The starting design is a 77-residue minibinder that lays its third helix across a helical patch of its target and pairs its first strand with a target strand. The target is the transposase IS204/IS1001/IS1096/IS1165 zinc-finger domain-containing protein of the Acinetobacter calcoaceticus/baumannii complex. All structures and binding outcomes here are computed, not measured.

Target sequence: MTDILDLSNWTVLDAKHGDELIIEAEYTRYPDACPKCNSSIYKHGTKTVAYRDAPVRGKPVVIHAILRRFRCRDCRFTFTQPTNAMHPEMRMTWRCVEHIQDYCLRDTFVNVGHYIGCDDKTIRTIANNYIECLNKAYKPDLEGWIGIDETTIDVNRTGFVGDHFS

Starting binder sequence: GPHIRIILKGEAGKIILDQLEEAIEAAREGDEKKFKELKEQVIETVRNDPDLDDDTKEYKIFAFKIVFNVILAKANQ

A model of the two together, with the target as the first chain:
């Protein structure tokens, strides 16, 4: 059964509907060993992290993720359980990042920030990082075509299509 | 699939269309210098468009940077 969050290995604990949709969730998979030395670990507290997610029916979405922390028996390294679906540096889901990258093609960074519920500086950072990533990729996974008319250029699917009459 | 849809108006639109056609040809020929020059020319054409406000210029420049990456990717196939 798909819940309101629709992310593998996440369990929704609560959902509050208001100006924003606030989803309280926990991640169900625990690490088996220390990421530094591969020795045994034990539970060492919790933390709550707020992640932005893609909007739902015009509402900004935030996930209050309740995450388990661990400590290594041998090297004493402490860490938070690894999760999926979350950007490693931005406090947002990958699908939120992808939503931003798509919407910035057709609306201002300020407006996209309003739809997501984040600062336009964050939107600008995501856009610039995407360009930098594509510049470094020798074969980016971009599918599309460039359809050009008097008022539009439309990139969709493979191939290039020009239309000098529209 | 997703579309990159960029609205081009008036004289700026005509100039950019010609620049994009040249960029496609430069990419196919492997002319990296010309390709980069055309990318900057498109960006400058957007910057100088008197009908666009700064916020609109910003996201259109983002969109054209993506378009140039698509052109290059297609040429290298």
């Amino acid at each position: 059964m798909t819940d309101i969050l629709d992310l593998s290995n996440w369990t929704v604990l609560d959902a509050k509907h208001g100006d924003e949709l606030i989803i309280e969730a926990e991640y169900t998979r625990y690490p088996d060993a220390c990421p530094k030395c591969n020795s045994s670990i034990y539970k060492h507290g919790t933390k709550t992290v707020a992640y932005r997610d893609a909007p739902v029916r015009g509402k900004p979405v935030v996930i209050h993720a309740i995450l388990r922390r661990f400590r290594c028996r041998d090297c004493r390294f402490t860490f938070t359980q690894p999760t999926n679906a979350m950007h490693p540096e931005m406090r947002m889901t990958w699908r939120c990042v992808e939503h931003i990258q798509d919407y910035c093609l057709r609306d201002t960074f300020v407006n996209v920030g309003h739809y997501i519920g984040c600062d336009d500086k964050t939107i600008r950072t995501i856009a610039n990082n995407y360009i930098e990533c594509l510049n470094k990729a020798y074969k980016p996974d971009l599918e599309g075509w460039i359809g050009i008319d008097e008022t539009t250029i439309d990139v969709n699917r493979t191939g290039f299509v020009g239309d000098h009459f529209s | 699939g997703p579309h990159i849809r960029i609205i081009l108006k008036g004289e700026a639109g005509k100039i950019i269309l010609d620049q994009l056609e040249e960029a496609i040809e430069a990419a196919r020929e492997g002319d990296e210098k010309k390709f980069k020059e055309l990318k900057e020319q498109v960006i400058e054409t957007v910057r100088n468009d008197p009908d666009l406000d700064d916020d609109t210029k910003e996201y259109k420049i983002f969109a054209f940077k993506i378009v140039f990456n698509v052109i290059l990717a297609k040429a290298n196939q």

Along the third helix, binder Y59, F62 and I66 gather around target L105, while V70 reaches target L142 and V155. Binder residues 4 to 8 make backbone hydrogen bonds along target residues 151 to 155. Throughout, residues numbered above 100 belong to the target, and the rest to the binder.

Consider first Y59N, which replaces a tyrosine lying against the target from L105 through F109. It is predicted to hurt binding badly. The variant cannot be placed reliably, probably because a short amide cannot cover the surface that the ring does.

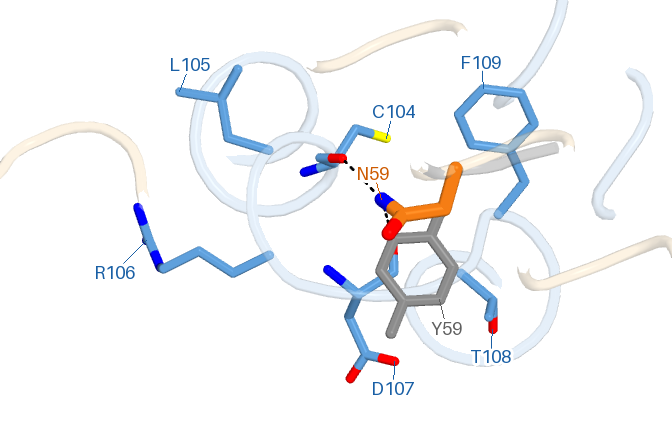
Y59N beside target residues C104 to F109, with the old side chain in gray, the new one in orange and target residues in blue. These views use one predicted model apiece and draw its polar contacts as dashes; the text goes by what most predictions agree on, which may be fewer bonds.

F62W enlarges a ring enclosed by target C104, L105, F109, A127, Y130 and I131. Relative to the starting design, modelled binding moves sharply downward. No dependable arrangement emerges, which suggests that this largely nonpolar pocket selects for shape as well as hydrophobicity.

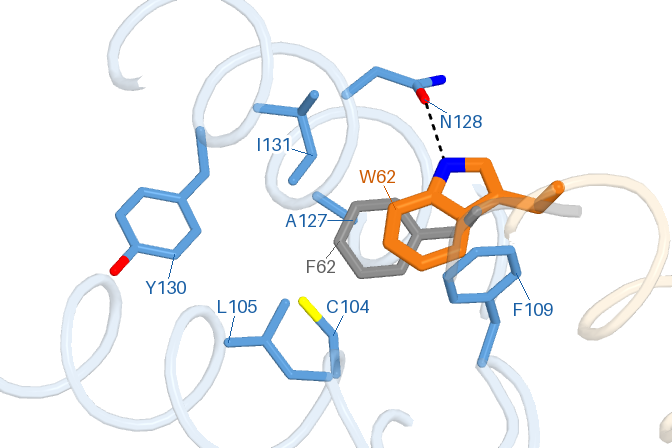
F62W among target L105, F109, A127, Y130 and I131.

F62K puts lysine in place of the same pocket-filling ring. Should it be adopted, the target is expected to be held far more weakly. The binder's position becomes uncertain, plausibly because it loses aromatic packing and would have to bury a charge.

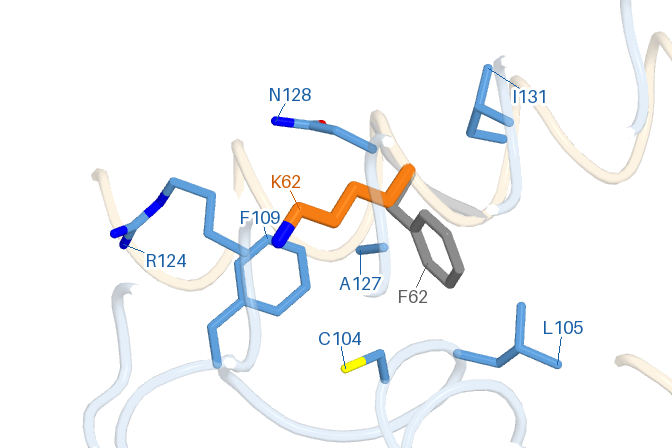
F62K laid onto the earlier design's pose, near target L105, F109, A127 and I131.

K74Y changes a lysine that rests on target F160. Incorporating it leaves predicted affinity about the same, and it is not kept. The tyrosine finds no consistent partner, so the lysine's contact may contribute little.

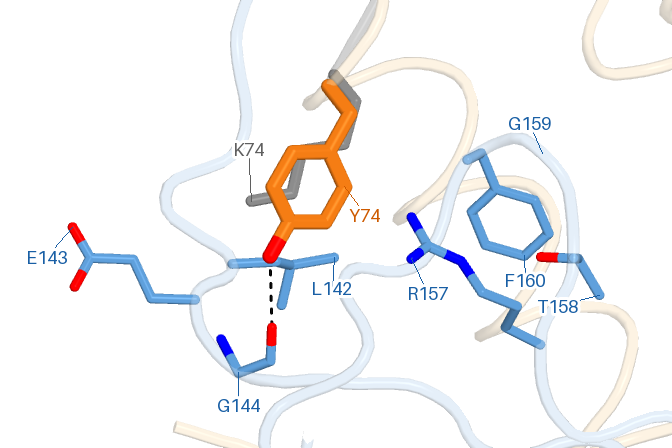
K74Y near target L142, G144, R157 and F160.

E58D shortens a glutamate that leans on target F109 and R124 and forms a salt bridge with the latter. It appears highly detrimental to computed binding. The complex is too uncertain to inspect, but aspartate, one methylene shorter, may keep the charge without the reach to use it.

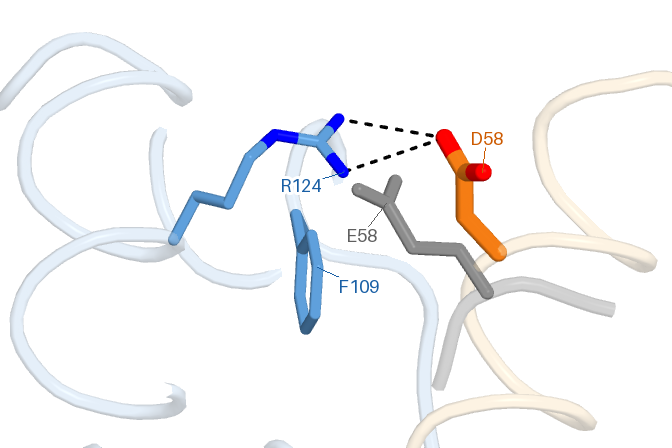
E58D beside target F109 and R124.

Now take K65R, at a lysine lying against target I131. It is predicted to hurt binding severely. No trustworthy placement results, and the original contact does not explain so large a penalty for a change that preserves charge.

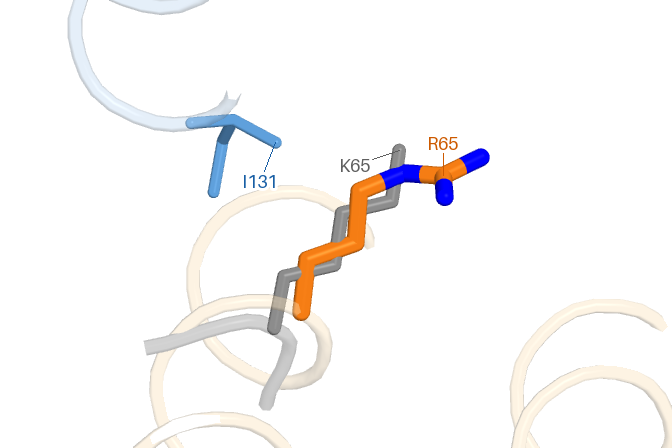
K65R beside target I131.

The next step is R5L+I7L+R28Y+A63L. Binder R5 touches target T152 and pairs with the I153 backbone, I7 grazes T151 and T152, R28 grazes F160, and A63 sits against L105. Per the model, binding falls far below that of the starting design. The binding geometry is unresolved. Leucine at 63 might crowd target L105, but no mutation can be blamed individually.

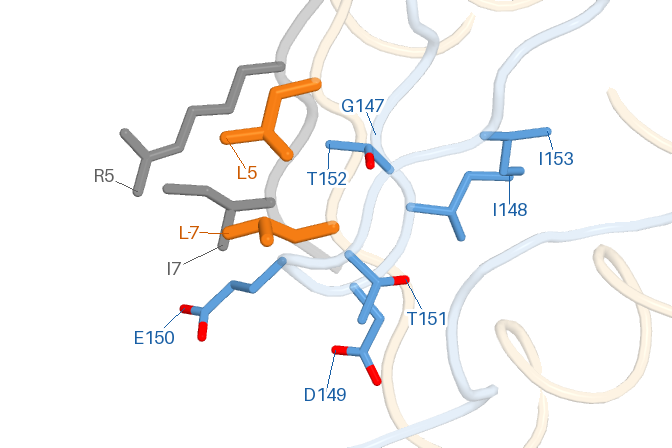
R5L and I7L along target residues G147 to I153.

L8Q+R28Q+D55N+E58D alters a leucine that touches target I153 and bonds to the T151 backbone, the arginine skimming F160, an aspartate against T108, and the glutamate paired with R124. With these in place, the target is expected to be held much more weakly. No convincing complex forms in the model. E58D alone is predicted to be very costly, so little can be learned about its companions.

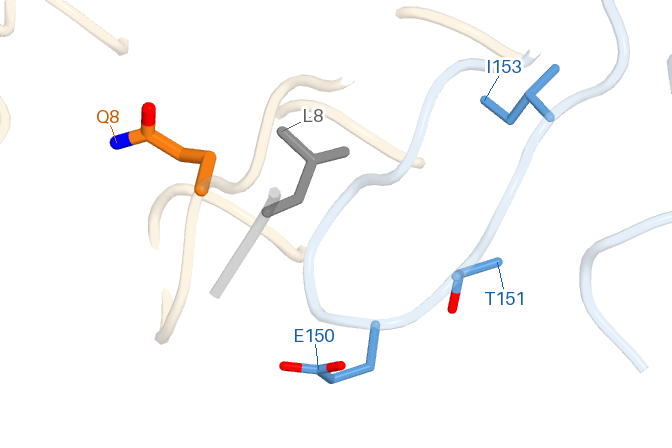
L8Q near target E150, T151 and I153.

H3N+K9S+N69S+K74T spans strand, loop and helix. Binder H3 touches target W145 and hydrogen-bonds to R106 and N156, K9 brushes E150, N69 touches L134 and hydrogen-bonds to N135, and K74 rests on F160. Incorporating the set greatly reduces predicted affinity. The binder shifts, and its L8 gains packing against target T151, but N3, S69 and T74 make only glancing contacts and S9 has no regular partner. The smaller side chains may together give up too much contact.

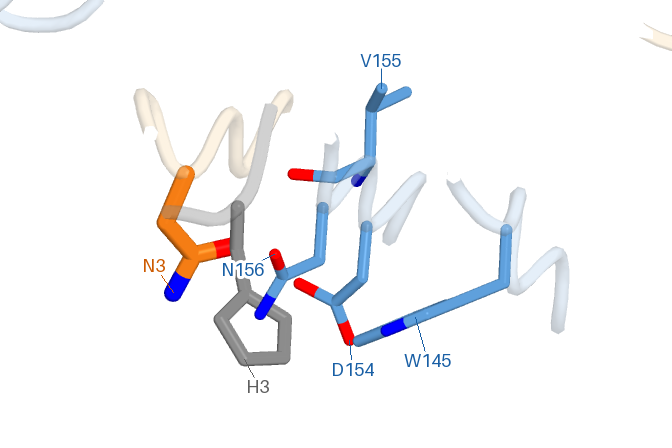
H3N near target W145, D154, V155 and N156.

In I7K+I24V+V70I+K74Q, the original I7 skims target T151 and T152, I24 and K74 meet F160, and V70 lies against L142 and V155. The combination appears beneficial to predicted binding, and all four mutations are carried forward in the best design so far. Q74 now hydrogen-bonds to the backbone of target V155 and R157 and rests against V155 and N156. V24 and I70 keep their predecessors' partners, K7 brushes target D149, and binder I4 gains a backbone hydrogen bond with target W145. Glutamine's amide suits exposed backbone because it can both donate and accept hydrogen bonds, and isoleucine offers more nonpolar surface than valine. Either could help, but no variant isolates the source of the gain.

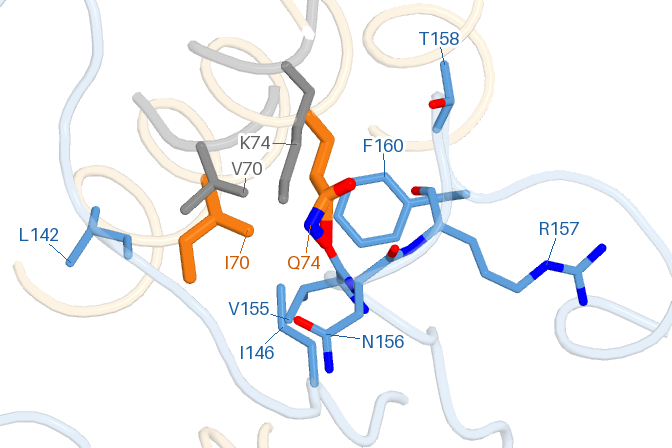
K74Q and V70I near target L142, V155, N156 and R157.

Turn to R5K+I6L+F62D+N69S. In the best design so far, R5 touches target G147, I6 pairs with the backbone of G147 and D149, F62 fills its pocket, and N69 meets L134 and N135. The set is predicted to hurt binding greatly. The binder has no well-defined position. A carboxylate in the nonpolar pocket is a likely contributor, given the single mutations of F62, though the other changes may add to the loss.

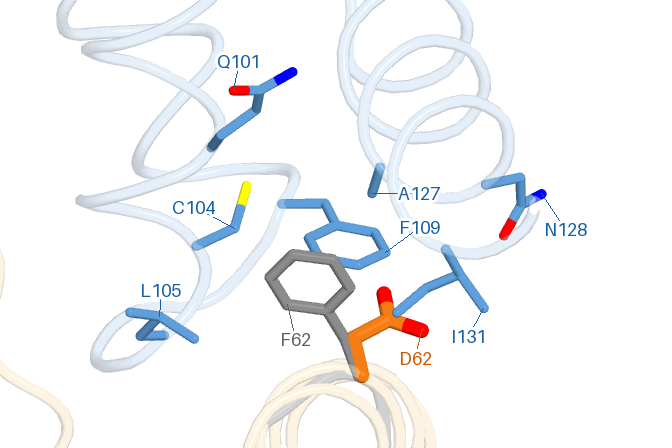
F62D laid onto the earlier design's pose, among target C104, L105, F109, A127 and I131.

R5H+F62M+I70Y+Q74T replaces the arginine on target G147, the pocket phenylalanine, the isoleucine on L142 and V155, and the glutamine bonded to V155 and R157. Against the best design so far, computed binding drops steeply. The new contacts cannot be read with confidence. Methionine lacks a flat ring, tyrosine may be too bulky and threonine too short, but these effects cannot be separated.

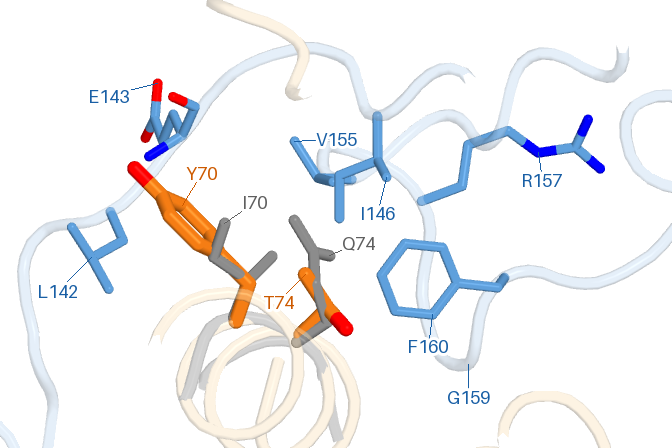
I70Y and Q74T laid onto the earlier design's pose, near target L142, V155, R157 and F160.

F62K is then tried in the best design so far, where the ring still sits among the same target residues, including L105, F109 and Y130. Should it be adopted here, the predicted hold on the target is far weaker. Again no reliable placement emerges, suggesting that gains elsewhere cannot offset a charge in place of this ring.

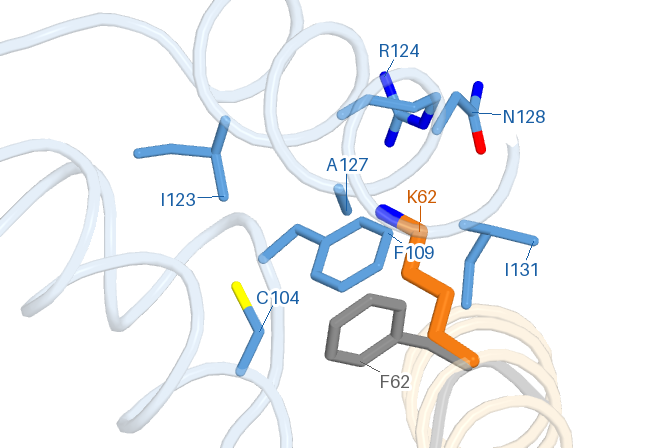
F62K laid onto the earlier design's pose, near target C104, F109, R124, A127 and I131.

E58R+K65I+I71V+A73F changes the salt-bridge partner of target R124, along with residues touching target I131, F160 and P140, respectively. Incorporating it cuts predicted affinity sharply. The binder's placement is indeterminate. Repulsion between binder R58 and target R124 is one plausible cause, although the other three mutations may share responsibility.

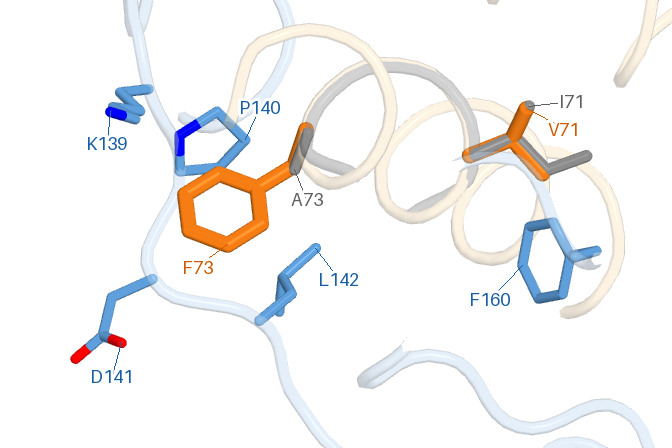
A73F and I71V laid onto the earlier design's pose, near target P140, L142 and F160.

N69F replaces the asparagine that touches target L134 and hydrogen-bonds to N135. It appears beneficial to modelled binding and is kept. The ring spreads over target I131, L134 and N135, and covering this largely nonpolar helix face probably repays the lost hydrogen bond. Elsewhere, binder R5 regains contact with target T152, while Q74 gains a hydrogen bond to the G144 backbone and loses its packing against N156.

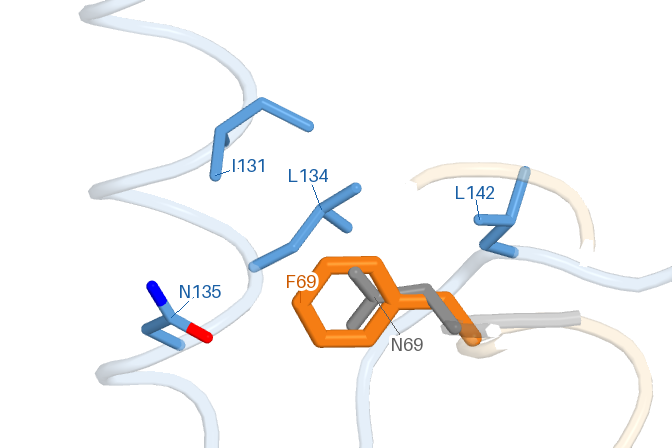
N69F beside target I131, L134, N135 and L142.

The best design overall carries I7K+I24V+N69F+V70I+K74Q. It is predicted to bind far better than the starting design, with a confidently modelled interface.

Final binder sequence: GPHIRIKLKGEAGKIILDQLEEAVEAAREGDEKKFKELKEQVIETVRNDPDLDDDTKEYKIFAFKIVFFIILAQANQ

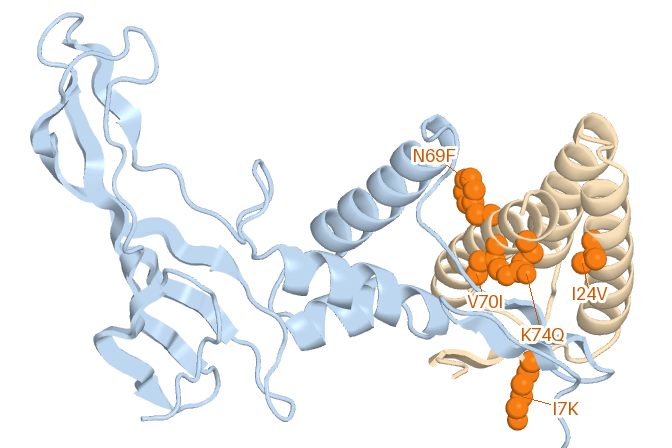
The whole final complex, with the target in pale blue, the binder in pale orange and side chains that differ from the start as orange spheres.

For this target, the predictions favor a helix that presents closely fitted aromatic rings: Y59 against target L105 through F109, F62 in the pocket between target helices, and F69 over target I131 and L134. Beside them, they favor E58, long enough to reach target R124, and lysine over arginine at 65. Toward the helix end they favor a design with aliphatic I70 against target L142 and Q74 bonding to target backbone, although those two are supported only as part of a group. The binder's first strand adds backbone pairing, with partners that vary between models.

The predictions argue against a charge or a larger ring at binder position 62, a small polar residue at 59 and a shorter acid at 58. Even conservative swaps at 58, 62 and 65 carry large predicted penalties, so reach and shape seem to matter here as much as chemical class.